# Side-chain replacements in a minibinder against an integrase DNA-binding domain protein

The starting design was an 86-residue minibinder that lay with its first two helices against strands and loops of an integrase DNA-binding domain-containing protein from Alphaproteobacteria.

Target sequence: MAQAKLTKRTLDALTAPETGQTFVWDTEIKGFGVRIGAAGTKTFVIQYMNTEGRIRRVKLGRFGVLTVDQARDLAKIKLGAVASGEDPAEDARRARNEMNVSELCEW

Starting binder: HHFNFNVNAFEDFILDLALDVEDTEVAERIERAMARVRAAYRANGGSGGPLTAEEKKYLREIIDIMEASGYFSSEAIAKLKRVLNA

Co-folded model of the target and the binder:
């Protein structure tokens, strides 16, 4: 897996792959990374294993909308929640599903 | 040309949408289907013309996964369906 300390300089130096996407994982925050696609779109993500052993991935936002420092701060918050037993990806999924169930149960 | 299929932009759009899918297994299914669209596009010479039947097959698979997941707006789905029907 490609790894580097994520900084504005390293992000600016990333080159788009010919096809598909490439992930580069931050050396300071485990599970924090950036995805770059063939057209050059760069998107910050976190990736972690939840308590059920499933790999989960959460989009933080695009480079240019977020600075690297803002994305790193968000990653710390969300991965900290994971370390205490929460599952941010499952929380978002549950909230979405609960709204649908409520709509079906409103007779 | 305005009608040419830009596979890189399309792939970036699909793969960026796949980041919204918190379940990595579902996201991986979308990514594999997109790789098949790309492979079919390349096999067709990369002309940017109308989608081939094989490209449409894998694009339909992407749409089906996205609809079943519930993570995507009706506008995103409709945009993909217009590409499928082009």
């Amino acid at each position: 897996m490609a790894q580097a300390k994520l900084t504005k300089r390293t992000l600016d130096a990333l080159t788009a792959p010919e096809t598909g996407q490439t992930f580069v994982w931050d050396t300071e925050i485990k599970g924090f990374g950036v995805r770059i696609g063939a057209a050059g779109t760069k998107t910050f993500v976190i990736q972690y294993m939840n308590t059920e052993g499933r790999i989960r991935r959460v989009k933080l936002g695009r480079f240019g909308v977020l600075t690297v420092d803002q994305a790193r701060d968000l990653a710390k918050i969300k991965l900290g929640a994971v370390a205490s037993g929460e599952d941010p990806a499952e929380d978002a999924r549950r909230a979405r599903n609960e709204m649908n169930v409520s709509e079906l149960c409103e007779w | 040309h305005h009608f040419n299929f830009n596979v890189n932009a399309f792939e970036d759009f699909i793969l960026d949408l796949a980041l919204d899918v918190e379940d990595t297994e579902v996201a991986e299914r979308i990514e594999r289907a997109m790789a098949r669209v790309r492979a079919a596009y390349r096999a067709n010479g990369g002309s940017g013309g109308p989608l081939t039947a094989e490209e449409k097959k894998y694009l339909r698979e992407i749409i089906d996964i996205m609809e079943a997941s519930g993570y995507f707006s009706s506008e995103a789905i409709a945009k993909l369906k217009r590409v499928l029907n082009a």

On binder helix 1, D12 hydrogen-bonded to target A38 through T41, D16 paired with target K59 and R62, and L19 rested on target F23, T43, V45 and K59. From helix 2, E31 reached target Q21 and R57. Residues below are the binder's unless marked as the target's, and the parent is the best design at the time. All structures and outcomes are predictions, with no affinity measurements behind them.

## Trial 1: N8A, E11D, E25L, G70Y

The predicted effect of N8A, E11D, E25L and G70Y was strongly negative. N8 had touched target A38, and E11 had hydrogen-bonded to the backbone of target G20. Shorter side chains may have fallen short of these loops, but the variant could not be placed reliably.

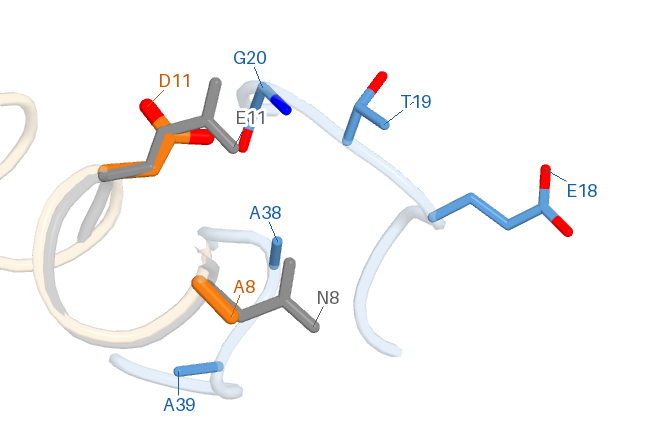
E11D and N8A on the parent's pose near target G20 and A38, with old side chains gray, new ones orange and target residues blue. The close-ups each come from a single predicted structure, whose polar contacts are dashed; the text follows the consensus of the predictions, so the two can differ.

## Trial 2: L19F, D20N, R38M

Together, L19F, D20N and R38M were expected to hurt badly, and no dependable pose emerged. Phenylalanine may have crowded the leucine's site at target F23 and V45. Asparagine removed the charge behind D20's salt bridge to target K59, and methionine replaced an arginine that had leaned on target T19.

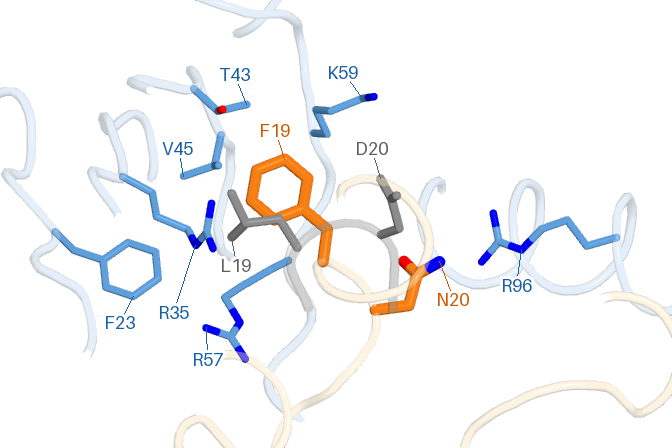
L19F and D20N beside target F23, V45 and K59.

## Trial 3: D12L, L19Q

D12L with L19Q was predicted to be highly deleterious. A leucine side chain cannot accept the hydrogen bonds that D12 had received from the target's A38–T41 stretch, while glutamine brought a polar amide to a largely hydrophobic patch. Either could explain the lack of a clear binding mode.

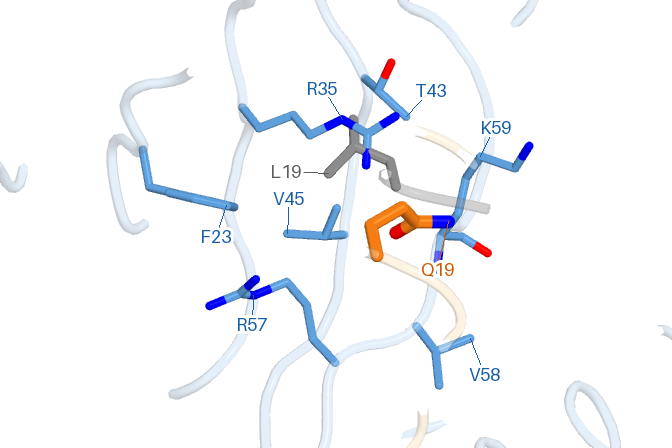
L19Q among target F23, T43, V45 and K59.

## Trial 4: E11Y, D23N, T24Q, R38H

E11Y, D23N, T24Q and R38H had a large negative predicted effect. E11 and T24 had hydrogen-bonded to the target backbone at G20 and I55, respectively. Such bonds depend on reach, so larger side chains may have fitted poorly, though the variant's placement was too uncertain to tell.

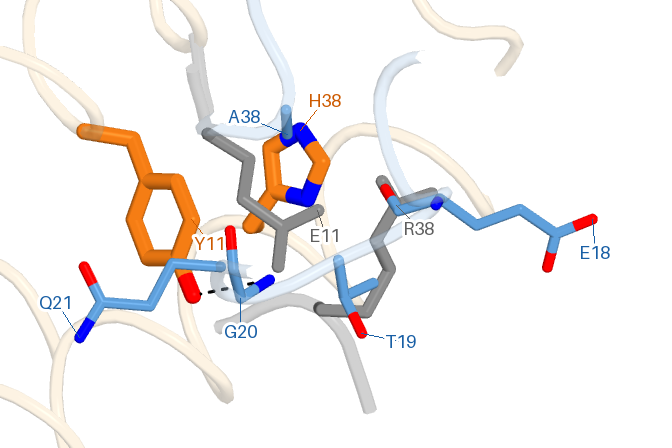
E11Y and R38H near target T19, G20 and A38.

## Trial 5: E11D, I14L

The pair E11D and I14L was expected to hurt. Although both replacements were conservative, the pose became unreliable. I14 had no consistent target contact, so one possibility is that aspartate was too short to keep E11's bond to target G20. Altered packing within the binder is another.

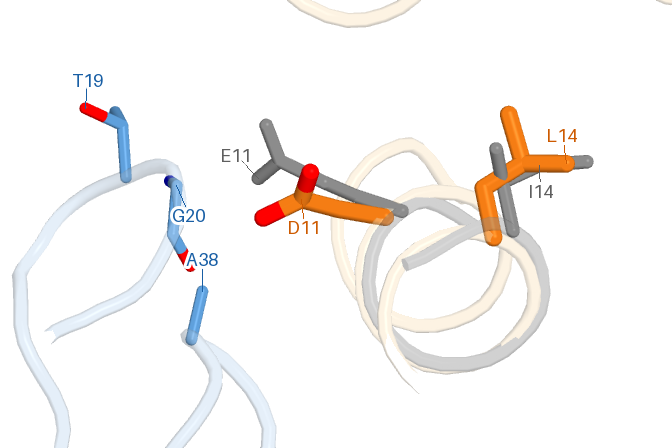
E11D and I14L on the parent's pose, with target T19, G20 and A38.

## Trial 6: L15Y, E31M

For L15Y and E31M, the predicted effect was negative, with no trustworthy pose. L15 had sat against target G20 and Q21, where tyrosine may have been too bulky. Methionine could not reproduce E31's hydrogen bond to target Q21 or its salt bridge to target R57.

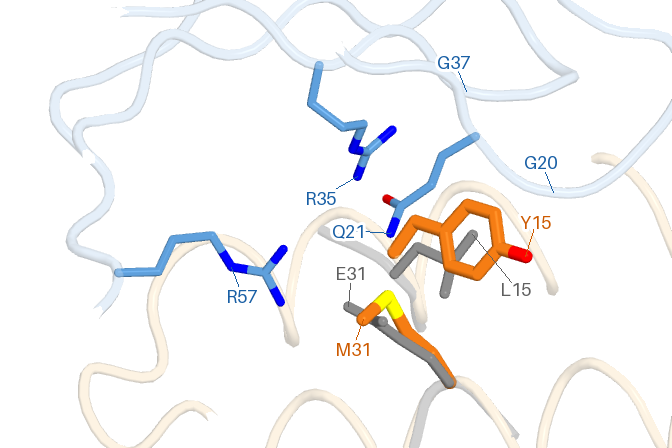
L15Y and E31M on the parent's pose, with target G20, Q21 and R57.

## Trial 7: A27K, E28R, R32E, A39R

The helix 2 replacements A27K, E28R, R32E and A39R were predicted to be beneficial, and all were carried forward. Their own contacts did not explain this: K27 lay near the like-charged target R57, R39 grazed target T19, and the others had no lasting target partner. The binder shifted, however. E11's hydrogen bond moved from the backbone of target G20 to that of target A39, and D12 traded contacts with target G37 and A38 for packing against target T41 and R62.

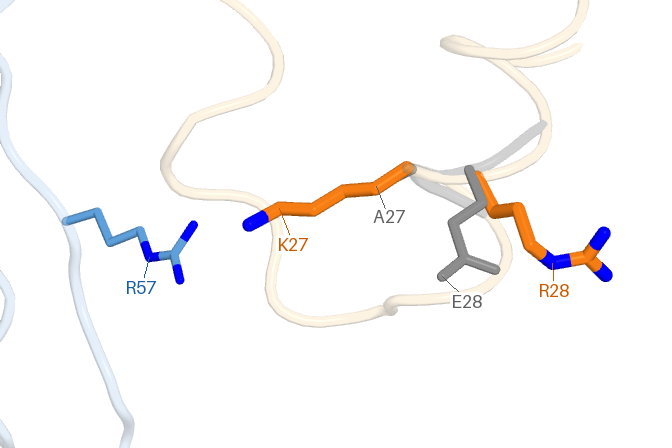
A27K and E28R with target R57, the earlier binder laid onto the variant's pose.

## Trial 8: N8D, F10L

N8D and F10L were expected to hurt. D8 touched target A39 as N8 had, but L10 gave up a faint contact with target L104. Nearby, hydrogen bonds from E11 to target A39 and from D12 to target T41 disappeared, which suggests a looser hold on that loop.

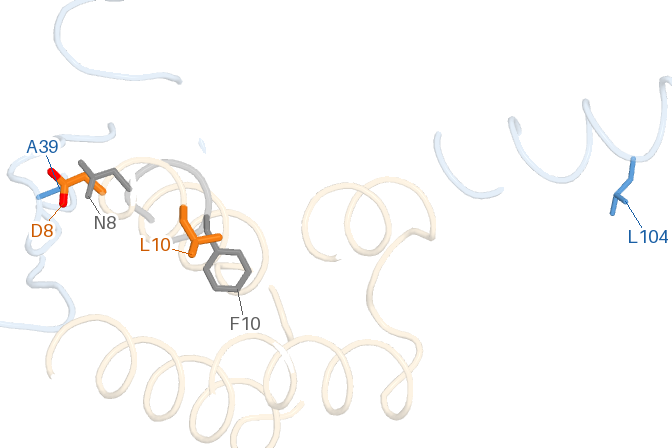
N8D and F10L with target A39 and L104.

## Trial 9: H1Y, N4V, L19Q

The combination of H1Y, N4V and L19Q was predicted to be severely deleterious and yielded no credible pose. H1 and N4 had made little or no target contact, whereas L19 had nestled among target F23, V45, R57, V58 and K59. A polar group at that site was the likeliest cause, though it was not tested alone.

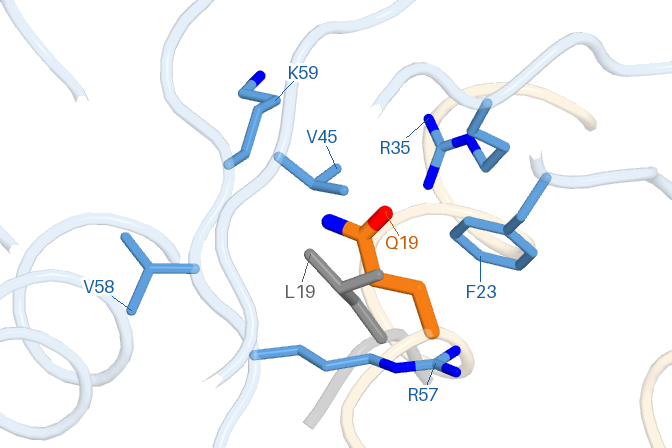
L19Q on the parent's pose, among target F23, V45 and V58.

## Trial 10: A9P, E11K, L17T, R42L

A9P, E11K, L17T and R42L were expected to hurt greatly, leaving the binding mode unresolved. Proline may have disrupted helix 1. Lysine reversed the charge of E11, which had bonded to the backbone of target A39, and threonine offered less surface where L17 had met target R96.

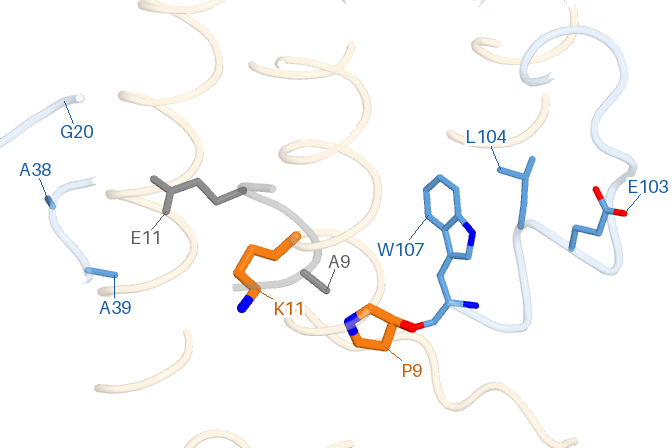
E11K and A9P near target A39, E103 and L104.

## Trial 11: N8D, F10L, G48D

The predicted effect of N8D, F10L and G48D was positive, and this variant became the parent. It differed from trial 8 only by G48D, so that loop replacement made the difference in this background. D48 had no consistent target contact, suggesting an indirect effect, perhaps through loop shape. As the pose shifted, D20, R38 and R42 gained packing against target R57, T19 and E18, respectively, while D12 lost its salt bridge to target R62.

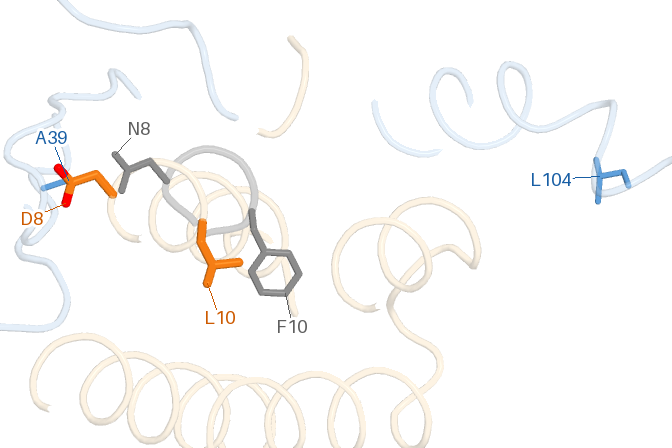
N8D and F10L shown with target A39 and L104.

## Trial 12: E11L, R39Y, R42Q

E11L, R39Y and R42Q were predicted to be strongly deleterious. All three positions let go of the target: E11 had bonded to its A39 backbone, R39 had rested on its T19, and R42 had bonded to its E18 backbone. The binder moved, and L19 lost target V45. New contacts at D12, including a salt bridge to target R35, apparently did not compensate.

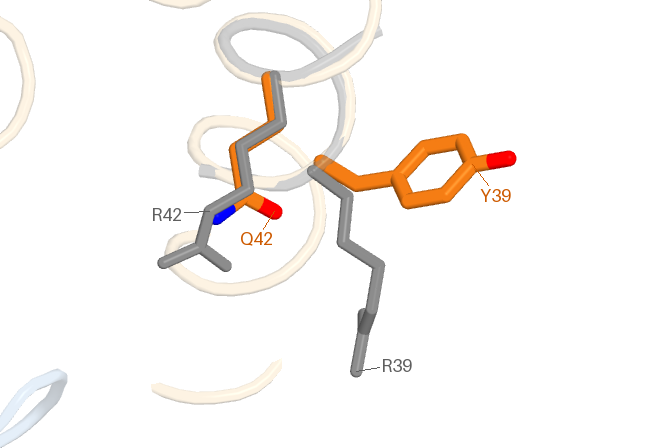
R42Q and R39Y, with the earlier binder laid onto the variant's pose.

## Trial 13: D20E, R38Y

With D20E and R38Y, the predicted effect was sharply negative and the pose uncertain. D20 had paired with target R56 and bonded to the backbone of target R57, a geometry that an extra methylene could spoil. A rigid tyrosine ring may also have fitted target T19 and A38 less well than flexible arginine.

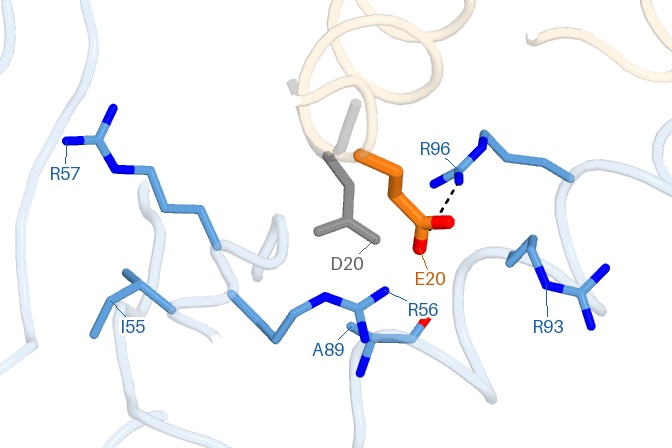
D20E beside target I55, R56 and R57.

## Trial 14: L19Y, A35N, S74K, E75Y

L19Y, A35N, S74K and E75Y were expected to do substantial harm, and no convincing complex emerged. Tyrosine added bulk and a hydroxyl at the target's F23 and V45 patch, while asparagine enlarged a residue lying against target T19. Crowding at either site was plausible.

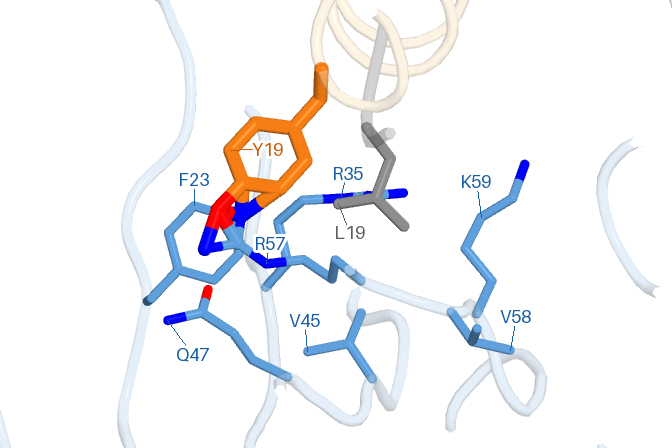
L19Y among target F23, V45, R57 and K59.

## Trial 15: A9K, A18L

A9K and A18L were expected to help, and both were kept. Neither helix 1 position touched the target consistently, before or after. E11 even lost its bond to target A39, and D20 its packing against target R57, so the contacts did not explain the gain. Leucine may have improved the binder's internal packing.

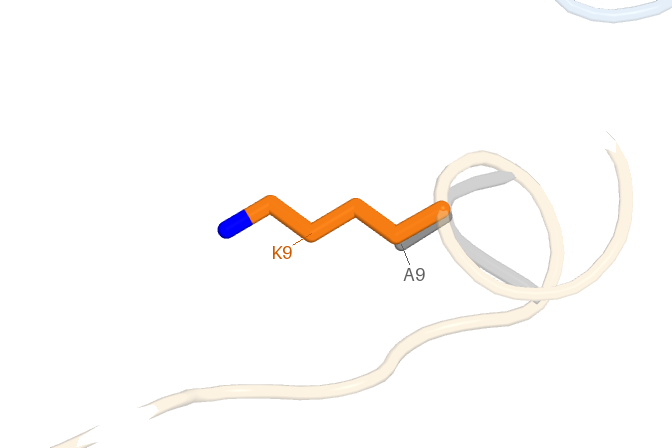
A9K, with no target residue near enough to draw.

## Trial 16: E11Y, D12Y

E11Y plus D12Y had a strongly negative predicted effect, and the binder could not be positioned with confidence. E11 had only brushed the target in this parent, but D12 had still hydrogen-bonded to target T41. A large ring in place of that small carboxylate was the more likely problem.

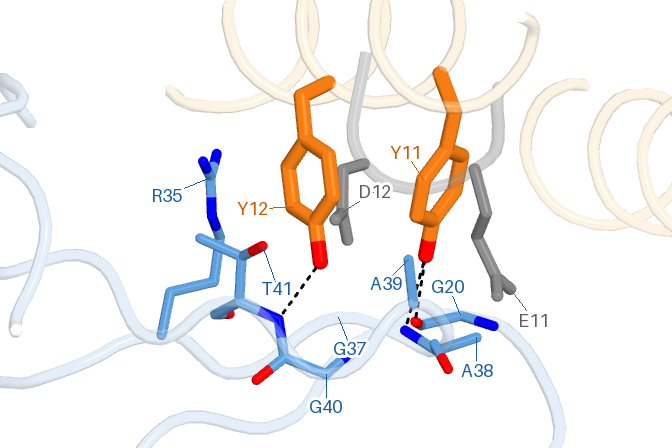
D12Y and E11Y near target G20, A38, A39 and T41.

## Trial 17: E11Y, L15E, D16E, L19F

The set E11Y, L15E, D16E and L19F was predicted to be very deleterious. It put a charge where L15 had met target Q21, lengthened the side chain bridging target R35 and K59, and enlarged the one against target F23 and V45. Any of these could have contributed, and there was no reliable pose to inspect.

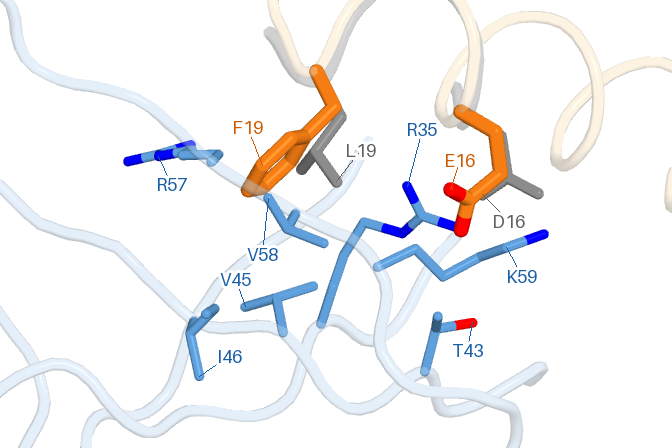
L19F and D16E on the parent's pose, with target R35, V45 and K59.

## Trial 18: F3K, D8Y, E11Y

F3K, D8Y and E11Y were expected to hurt severely, with the pose left in doubt. Lysine removed the ring that had lain against target E106, and two tyrosines may have overfilled the space beside target A38 and A39.

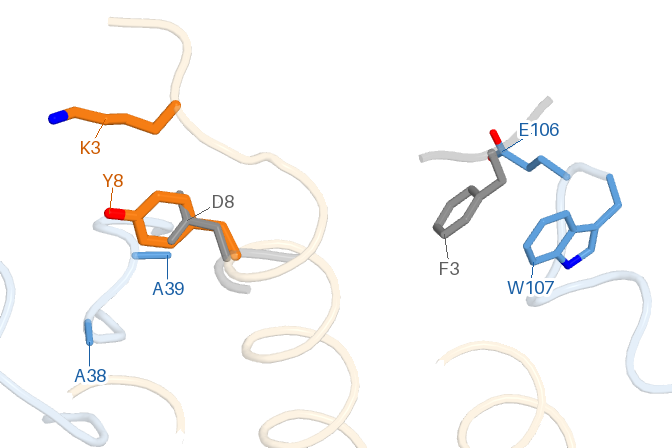
F3K and D8Y on the parent's pose, with target A39 and E106.

## The final design: N8D, A9K, F10L, A18L, A27K, E28R, R32E, A39R, G48D

The best design combined the replacements of trials 7, 11 and 15, and was predicted to be far better than the start.

Final binder: HHFNFNVDKLEDFILDLLLDVEDTEVKRRIEEAMARVRRAYRANGGSDGPLTAEEKKYLREIIDIMEASGYFSSEAIAKLKRVLNA

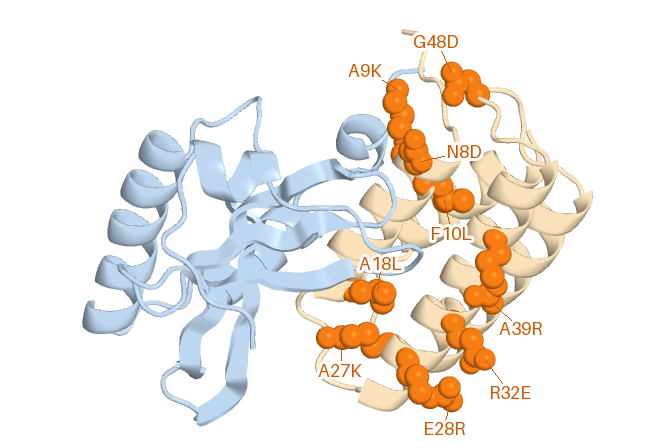
The final complex, with the target pale blue, the binder pale orange and side chains that differ from the start as orange spheres.

## What the predictions favored

The predictions favored a leucine at position 19 on the target's F23, V45 and V58 patch, with L15 alongside on target Q21. Around these lay short acidic side chains: D12 at target T41, D16 at target R35 and K59, and D20 at target R56. Farther along, E22 paired with target R54 and E31 bonded to target Q21. A small A35 and long arginines at 38, 39 and 42 lined the target's E18–T19 loop.

The predictions disfavored variants carrying aromatic or polar residues at 19, leucine or tyrosine at 12, asparagine or glutamate at 20, or any tested replacement at 11, 15, 38 or 42. These always came with other replacements, so individual blame remains an inference. The predicted gains came from the rim of the interface and beyond, with the central leucines and aspartates left in place.